Substitutions in an antibody Fv directed at a DUF2147 protein

An arginine on a β-strand marks the binding site on the target, a DUF2147 domain-containing protein from Sphingobacteriaceae. The site also includes two lysines and a loop rich in isoleucine and leucine. None of these binders has been made or assayed, and their structures and binding effects are all predictions.

Target sequence: MKYLSILLLFTAISFSGFSQNKDAILGQWVNASGEAHIEIFKKSEKYFGKIVWLKDPKDDKGANKTDIKNPDPDLKSKPIMGLELLRDFVYDDGKWTDGKIYDPKSGKTYSCNITEKSNGQLNIRGYIGISLIGRSEVWKRVK

Starting Fv: VH: QVQLVETGGGLVQPGGSLRLSCEASEISFSNYWMTWVRQAPGKGLEWVSLINPDGQTLLSDSLKGRFTVSRDNSKNTMNLEMNSLRAGDTAVYYCARNPSPGDGIMDVWGQGTTVTVSS VL: AIQLTQSPSSLSASVGDRVTITCQATHDIGDALNWYQQKPGKAPKLLIYDADNLETGVPSRFSGSGFGTTFTFTISSLQPEDIATYFCHQDYDNSIIFGPGTKVEIK

Folding the sequences together gives this model.
């Protein structure tokens, strides 16, 4: 099972064993760059995430930013605000796995797993097939 | 209670071939990424290969062309085919489980099987 | 390619001492640095993953920290059963390598 932060665990050495809270991921998170907030939510037994805040929501012409790098031409005009970038994660033994993360800056989609760090932050790790691509981010809960 | 057991080690002459097998005791073996790691006598750990449930593989650059990793999910086994063996391949060979897709960490290890390459 | 070094290569300490081992990477690997314990004659055992996460069932005297290129592994109060070699390991990219190890002995 996942561990909480060291300070939080000192009072409860394995004591509740925490049925590890598959819903601990829910809520709003600041991505590593600080440029977006992502709301993680659950549908059925799967987890998803959508952009709910942008530091710079307008493009150079004063219009709302759109998904211009999307490989599907029909989706390039869709707004970045509200974009569902995390899809189809399932909880498995302390991690959220088998999901996808879409990066609107590049238009690329990666396989992804998410781990809760001991301090309550999220480790977001992207990969392609069996290739470890050197892409990992830490997200912090919105306060 | 996941257990991994390596077999197939032994004494082999330089230039020879050997096939190692790793058998898991748990039915869910087919869902995991799996790893081979080796350790020469008195030396550190050296990553050898990684294989995912779909049979895609990564091998250490120095071992490409000589070693091949494969798996049979219906039998809960992973195999390492070693060809053109050299004295430098003498090691204990461990199989290990990677607990999550996309991670290279190894949370369950076998006891290892010893390969000795000598005349 | 990413390379890892560890210091010291070996150490001897008394029961109850604080022990610190350092691992350095040649490249920024974020938090993708893990720590394994290998007791004599045994297979390695995962202790710490992603720099600072304690694996299930590992005693709280073990801890890790670091980000980027420099990582620290600490045993807050050395116990007799901690005699082992400790390896750092990176899984940031496909080069997946271990550090050279640090042998820990008790006086």
């Amino acid at each position: 099972m996942k561990y909480l932060s060291i300070l939080l665990l000192f009072t409860a050495i394995s004591f509740s064993g925490f049925s590890q809270n598959k819903d601990a991921i829910l809520g709003q998170w600041v991505n590593a760059s600080g440029e977006a907030h992502i709301e993680i939510f659950k549908k059925s037994e799967k987890y998803f995430g959508k952009i709910v805040w942008l530091k710079d929501p307008k493009d150079d012409k004063g219009a709302n930013k759109t998904d211009i790098k999307n490989p599907d031409p029909d989706l390039k005009s869709k707004p970045i605000m509200g974009l569902e970038l995390l899809r189809d994660f399932v909880y498995d033994d302390g991690k959220w796995t088998d999901g996808k993360i879409y990066d609107p800056k590049s238009g690329k989609t990666y396989s992804c797993n998410i781990t809760e760090k001991s301090n309550g932050q999220l480790n977001i790790r992207g990969y392609i097939g069996i290739s470890l691509i050197g892409r990992s981010e830490v997200w912090k809960r919105v306060k | 209670q996941v257990q991994l057991v390596e077999t197939g080690g032994g004494l082999v002459q330089p230039g020879g071939s050997l096939r190692l097998s790793c058998e898991a005791s748990e039915i869910s073996f087919s869902n995991y990424w799996m790893t081979w790691v080796r350790q020469a006598p008195g030396k550190g750990l050296e990553w050898v290969s990684l294989i995912n449930p779909d049979g895609q593989t990564l091998l250490s650059d120095s071992l490409k062309g000589r070693f091949t990793v494969s798996r049979d999910n219906s039998k809960n086994t992973m195999n390492l085919e070693m060809n053109s063996l050299r004295a430098g391949d003498t090691a204990v060979y461990y199989c290990a489980r990677n607990p999550s897709p996309g991670d290279g960490i190894m949370d369950v290890w076998g006891q290892g099987t010893t390969v000795t390459v000598s005349s | 390619a990413i390379q890892l070094t560890q210091s010291p290569s070996s150490l001897s300490a008394s029961v109850g001492d604080r022990v610190t081992i350092t691992c350095q990477a040649t490249h920024d690997i974020g938090d993708a640095l893990n720590w394994y314990q290998q007791k004599p004659g045994k297979a390695p055992k995962l202790l710490i993953y992603d720099a600072d996460n304690l694996e299930t069932g590992v005693p709280s005297r073990f801890s890790g920290s670091g980000f980027g290129t420099t990582f620290t592994f600490t045993i807050s109060s050395l116990q007799p059963e901690d005699i082992a070699t400790y390896f750092c390991h990176q899984d940031y990219d496909n080069s997946i390598i271990f550090g050279p190890g640090t042998k820990v002995e008790i006086k």

Heavy- and light-chain residues carry the prefixes H: and L:, and target residues have none. Numbering is sequential along each chain and follows no antibody scheme.

In the starting model, the arginine, Arg125, forms salt bridges with H:Asp103 and L:Asp91. CDR-H3 meets Lys95, light-chain aspartates pair with Lys117, and both chains contact the loop from Gly129 to Gly134. Each round modifies the current lead and is compared with it.

Round 1. With tryptophan in place of H:Ser100, aspartate in place of H:Gly102 and valine in place of L:Glu55, predicted affinity decreases sharply. In the starting CDR-H3, H:Ser100 hydrogen-bonds to Lys95 and the backbone of H:Gly102 to Arg125, while L:Glu55 has no stable contact. The variant cannot be placed reliably on the target. Crowding around CDR-H3 is plausible, but the three effects cannot be separated.

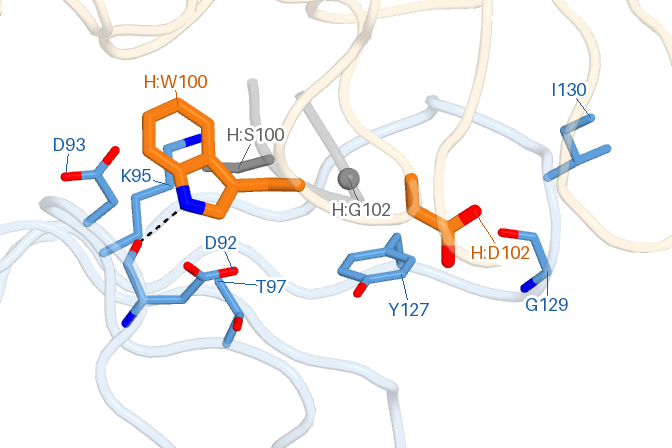
Aspartate in place of H:Gly102 and tryptophan in place of H:Ser100 near Lys95, Thr97 and Tyr127, with old side chains gray, new ones orange and target residues blue. The close-ups each come from a single predicted structure, whose polar contacts are dashed; only those that persist from model to model count as bonds in the text.

Round 2. Phenylalanine in place of H:Gly102, glutamate in place of H:Asp103 and isoleucine in place of L:Thr56 give a much lower predicted affinity. Both original heavy-chain residues engage Arg125, and H:Asp103 also pairs with Lys95, whereas L:Thr56 makes no lasting contact. No dependable binding mode emerges, perhaps because the enlarged loop no longer fits against the arginine.

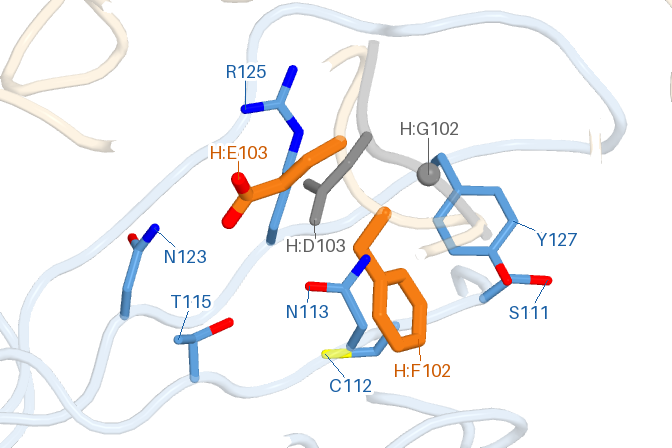
Phenylalanine in place of H:Gly102 and glutamate in place of H:Asp103, overlaid on the earlier pose beside Asn113, Arg125 and Tyr127.

Round 3. With aspartate in place of L:Asn53, predicted affinity increases. The CDR-L2 asparagine rests against Lys117 and hydrogen-bonds to the Ser118 backbone. Aspartate keeps both contacts and adds a salt bridge to Lys117 and another hydrogen bond to Ser118, although L:Asp50 loses its bond to Asn123. The gain probably comes from placing a negative charge beside the lysine with almost no change in shape. This variant becomes the current lead.

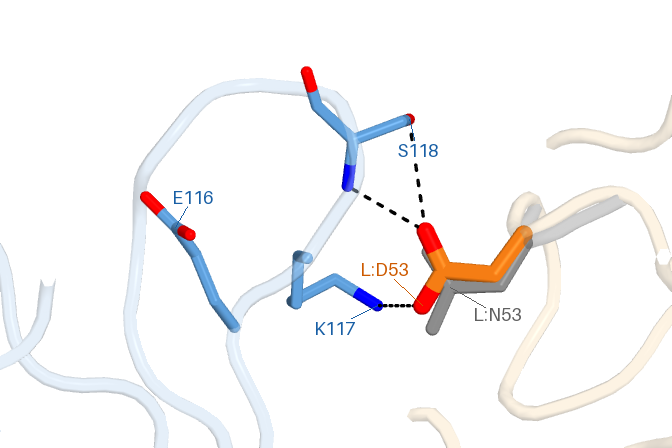
Aspartate in place of L:Asn53, with Glu116, Lys117 and Ser118.

Round 4. A variant with tyrosine in place of H:Leu58 and serine in place of L:Asn94 is predicted to bind far worse. H:Leu58 only grazes Ile130, but L:Asn94 in CDR-L3 hydrogen-bonds to Ser131 and the Leu132 backbone. The new contacts are too uncertain to describe. Serine may be too short to preserve that network, or tyrosine too large to sit beside the target loop.

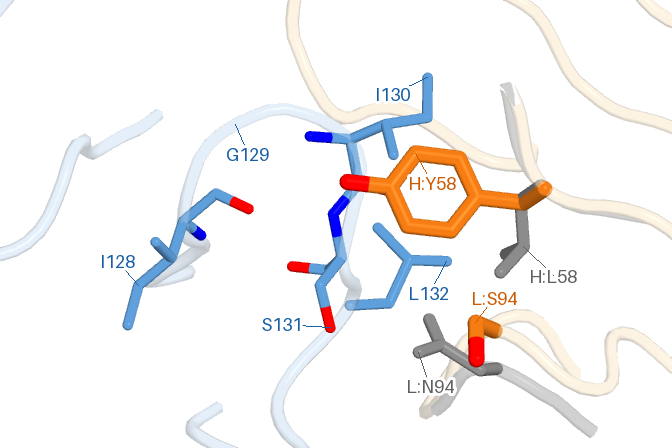
Serine in place of L:Asn94 and tyrosine in place of H:Leu58, overlaid on the earlier pose near Ile130, Ser131 and Leu132.

Round 5. Leucine in place of H:Gly102, on its own, greatly decreases predicted affinity. The glycine backbone bonds to Arg125, and the leucine variant finds no well-defined position. Lacking a side chain, glycine can approach a surface closely and adopt backbone angles unfavorable to other residues. Either property may be needed here, which could also account for rounds 1 and 2.

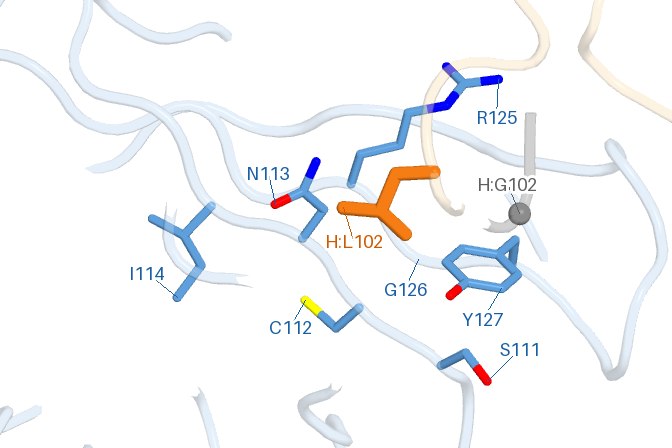
Leucine in place of H:Gly102, with Asn113, Arg125 and Tyr127.

Round 6. Predicted affinity is far lower with methionine in place of H:Pro101 and phenylalanine in place of L:Asp53. The proline lies against Tyr127 and bonds through its backbone to Asn113, while the aspartate holds Lys117 and Ser118. The variant's placement is unresolved. Both a more flexible CDR-H3 and the loss of a charge partner for Lys117 could contribute.

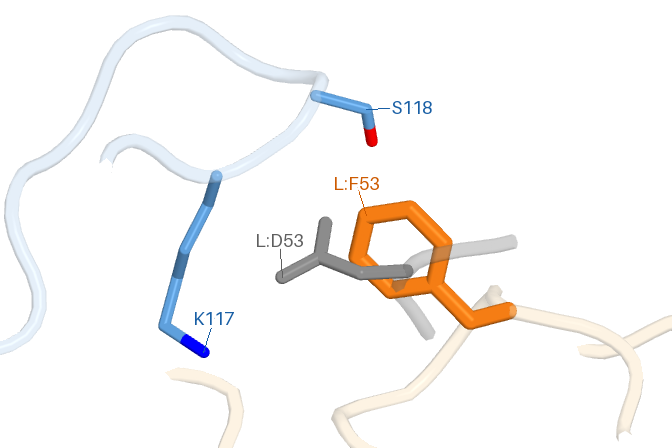
Phenylalanine in place of L:Asp53, with Lys117 and Ser118.

Round 7. Proline in place of H:Ile105 causes a large decrease in predicted affinity. The isoleucine has no persistent target contact and the variant yields no trustworthy complex, so contacts do not explain the result. Proline restricts the backbone and removes an amide hydrogen, which may distort CDR-H3 from its base.

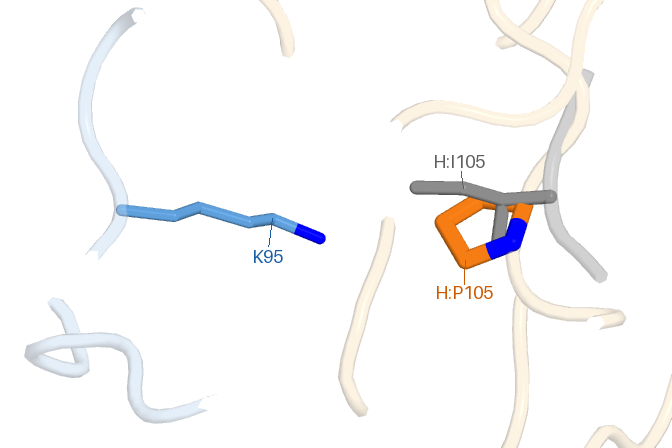
Proline in place of H:Ile105, overlaid on the earlier pose with Lys95.

Round 8. With phenylalanine in place of H:Asn52, the Fv is predicted to bind much worse. This CDR-H2 asparagine sits against Ile130, and the variant cannot be positioned with confidence. Although its neighbor is hydrophobic, the position may lack room for an aromatic ring.

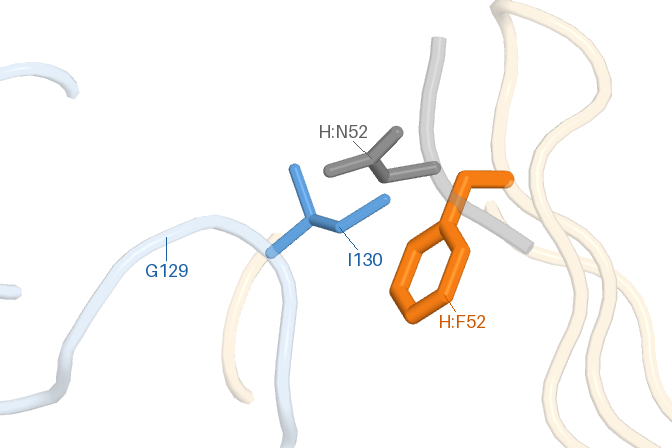
Phenylalanine in place of H:Asn52, with Gly129 and Ile130.

Round 9. Methionine in place of H:Asn52 and leucine in place of H:Ser100 decrease predicted affinity steeply. Methionine touches Gly129 as well as Ile130, and leucine reaches Asn113 as well as Lys95. Elsewhere, H:Trp33 leaves Leu132 and L:Tyr92 loses its hydrogen bonds to Gly134, while H:Leu50 gains contact with Ile133, H:Gly102 with Gly134 and L:Asp50 with Asn123. Together with round 8, this suggests that a larger replacement for H:Asn52 disturbs the seating of the target loop.

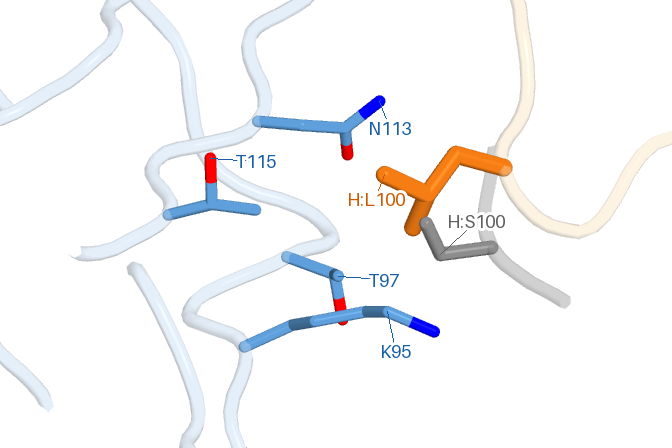
Leucine in place of H:Ser100, with Lys95, Thr97, Asn113 and Thr115.

Round 10. Glutamate in place of both H:Gln56 and H:Asp103 leaves predicted affinity about the same. H:Glu56 lies against Ile130 as the glutamine does. H:Glu103 gives up the current lead's salt bridge to Arg125 but still touches it, while pairing with Lys95 and bonding to Asn113. L:Asp50 now pairs with Arg125, so the exchanges may balance. Neither substitution is retained.

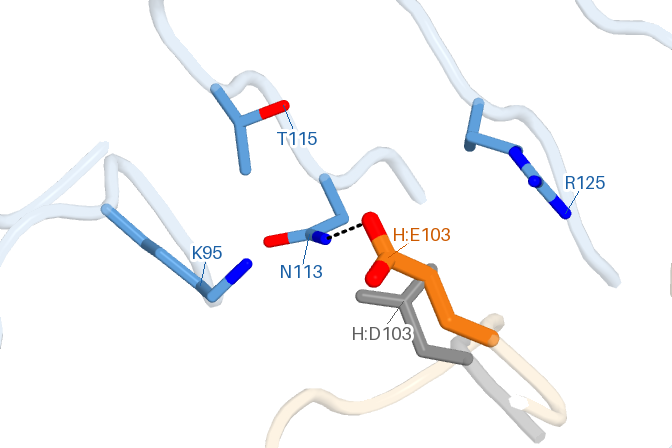
Glutamate in place of H:Asp103, with Lys95, Asn113 and Arg125.

Round 11. With lysine in place of H:Asn31, leucine in place of H:Ser100 and threonine in place of H:Asp103, predicted affinity is higher. Neither H:Asn31 nor H:Lys31 has a stable target contact. Where serine touches only Lys95, leucine spans Lys95, Asn113 and Thr115. Threonine rests against Arg125, and the salt bridge passes to L:Asp50. Broader coverage of the strands is a likely benefit, although no substitution is isolated and the same leucine appears in round 9. All three are carried forward.

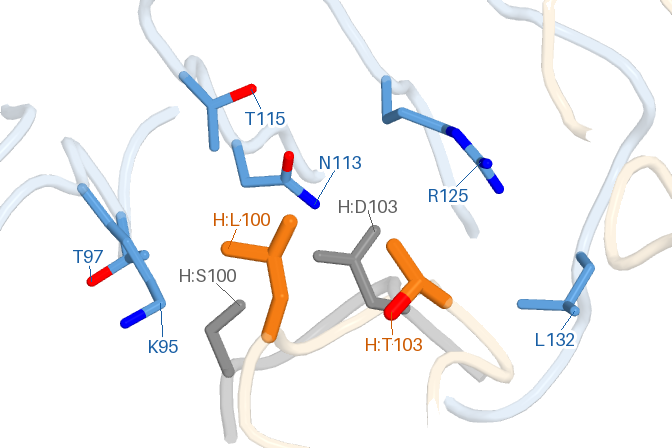
Leucine in place of H:Ser100 and threonine in place of H:Asp103, with Lys95, Asn113, Thr115 and Arg125.

Round 12. Aspartate in place of H:Thr103, lysine in place of L:Asp50 and serine in place of L:Asp52 leave predicted affinity essentially unchanged. H:Asp103 regains the Arg125 salt bridge and bonds to Asn113. L:Lys50 keeps the hydrogen bonds to Lys117 and Asn123 but brings positive charge near Arg125, and L:Ser52 forfeits a salt bridge to Lys117. The restored aspartate may offset these costs, helped by new bonds from L:Asp31 to Asn123 and from L:Tyr92 to Arg125. The current lead stands.

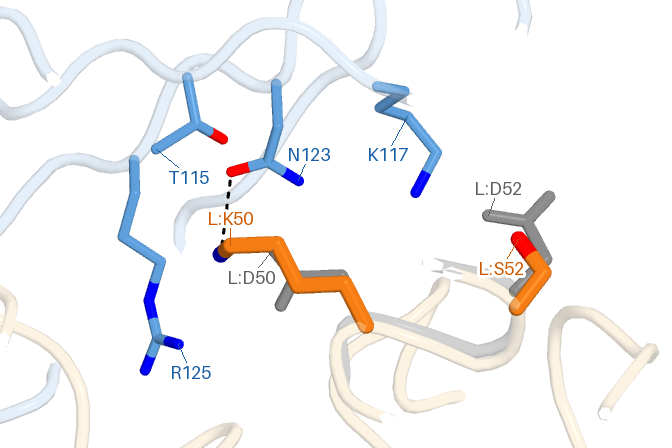
Lysine in place of L:Asp50 and serine in place of L:Asp52, with Lys117, Asn123 and Arg125.

Round 13. The combination of valine in place of H:Thr103, histidine in place of L:Tyr92 and threonine in place of L:Ile96 is predicted to bind worse. Histidine preserves the tyrosine's contacts with Gly134. However, valine only brushes Arg125, L:Thr96 loses the isoleucine's contact with Leu132, and H:Leu100 parts from Asn113 and Thr115. Looser packing probably outweighs gains such as H:Pro101 meeting Tyr127.

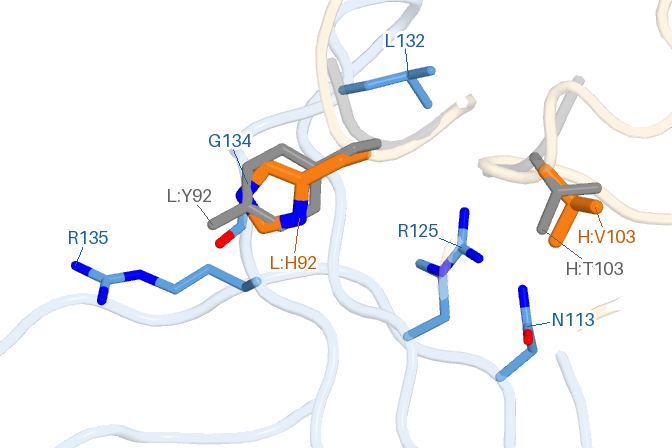
Histidine in place of L:Tyr92 and valine in place of H:Thr103, with Arg125, Leu132 and Gly134.

Round 14. Tyrosine in place of L:Asp50 lowers predicted affinity. The aspartate bonds to Asn123, pairs with Arg125 and uses its backbone to hydrogen-bond to Lys117. Tyrosine merely lies against Asn123 and Arg125, and L:Tyr92 loses Gly134, although H:Gly102 and L:Asp31 gain hydrogen bonds. Since lysine is tolerated here in the round 12 combination, the bulk of the ring may matter more than the lost charge.

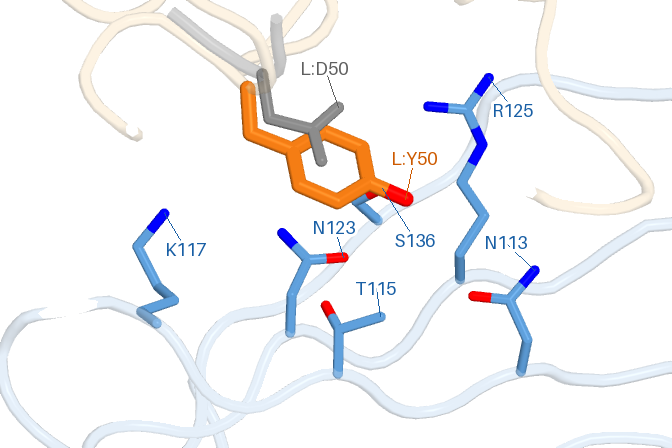
Tyrosine in place of L:Asp50, with Lys117, Asn123 and Arg125.

Round 15. With leucine in place of H:Pro99 and asparagine in place of L:Asp31, the Fv is predicted to bind better. Leucine settles against Lys95, which proline scarcely reaches, and H:Pro101 gains contact with Thr97. In CDR-L1, asparagine exchanges a Lys117 salt bridge for a hydrogen bond to Asn123, while L:Asp50 loses its pairing with Arg125. Lysine's long hydrocarbon stem may suit leucine, and Lys117 still has acidic partners, but either substitution could supply the gain. Both are kept.

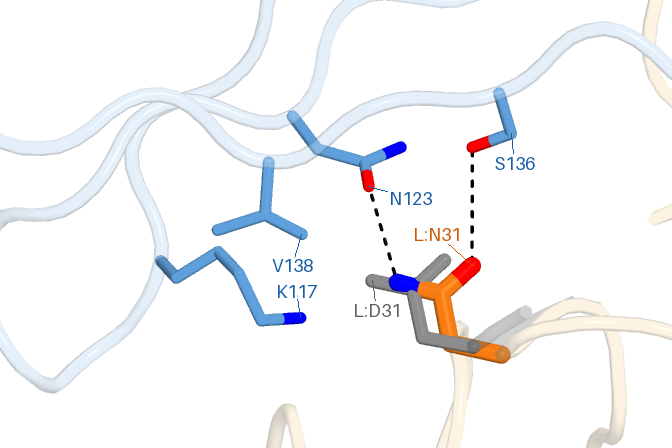
Asparagine in place of L:Asp31, with Lys117, Asn123, Ser136 and Val138.

Round 16. Phenylalanine in place of H:Gly102 and aspartate in place of L:Tyr92 make predicted affinity far lower. The original residues hydrogen-bond to Arg125 and Gly134, respectively, and the variant has no reliably modelled interface. Losing the glycine is probably sufficient, as in round 5, so the aspartate's effect remains unknown.

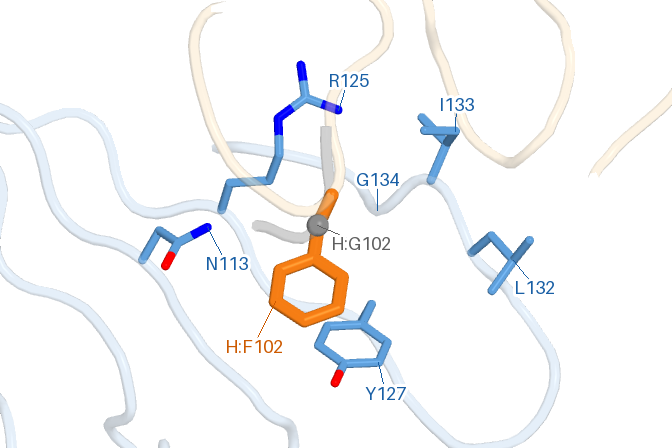
Phenylalanine in place of H:Gly102, with Arg125, Tyr127, Leu132 and Gly134.

The best design overall comes from round 15 and is predicted to bind far better than the starting Fv. It carries H:Lys31, H:Leu99, H:Leu100, H:Thr103, L:Asn31 and L:Asp53.

Final Fv: VH: QVQLVETGGGLVQPGGSLRLSCEASEISFSKYWMTWVRQAPGKGLEWVSLINPDGQTLLSDSLKGRFTVSRDNSKNTMNLEMNSLRAGDTAVYYCARNLLPGTGIMDVWGQGTTVTVSS VL: AIQLTQSPSSLSASVGDRVTITCQATHDIGNALNWYQQKPGKAPKLLIYDADDLETGVPSRFSGSGFGTTFTFTISSLQPEDIATYFCHQDYDNSIIFGPGTKVEIK

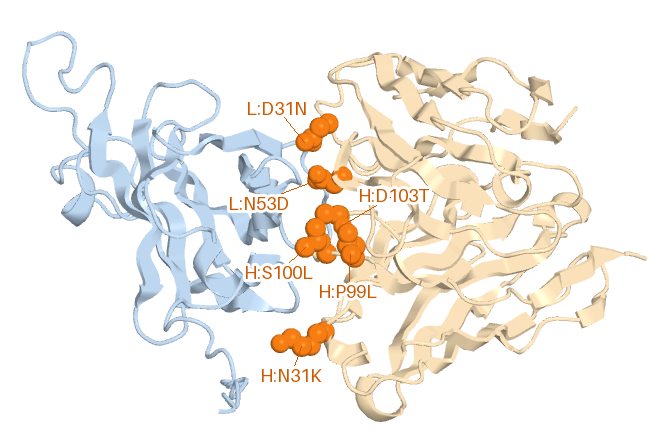
The final complex, with the target pale blue, the binder pale orange and side chains that differ from the start as orange spheres.

Around Arg125, the predictions favor a close backbone approach by H:Gly102, a salt bridge from L:Asp91 and a polar neighbor such as H:Thr103, where acidic residues also serve. The two lysines appear to want different partners. Lys117 suits the short acidic side chains of L:Asp52 and L:Asp53, with L:Asn31 bonding to nearby Asn123. Lys95 and the adjoining strands accept aliphatic packing from H:Leu99 and H:Leu100 beside H:Pro101, although each leucine enters with other substitutions. The hydrophobic target loop is held by H:Trp33, CDR-H2 and the nonpolar L:Ile96, with hydrogen bonds from L:Tyr92 and L:Asn94.

The predictions disfavor replacing H:Gly102, putting proline in place of H:Ile105, enlarging H:Asn52 with a hydrophobic side chain and putting an aromatic ring in place of L:Asp50. Added bulk appears useful over the strands near Lys95, but costly where the binder already fits closely.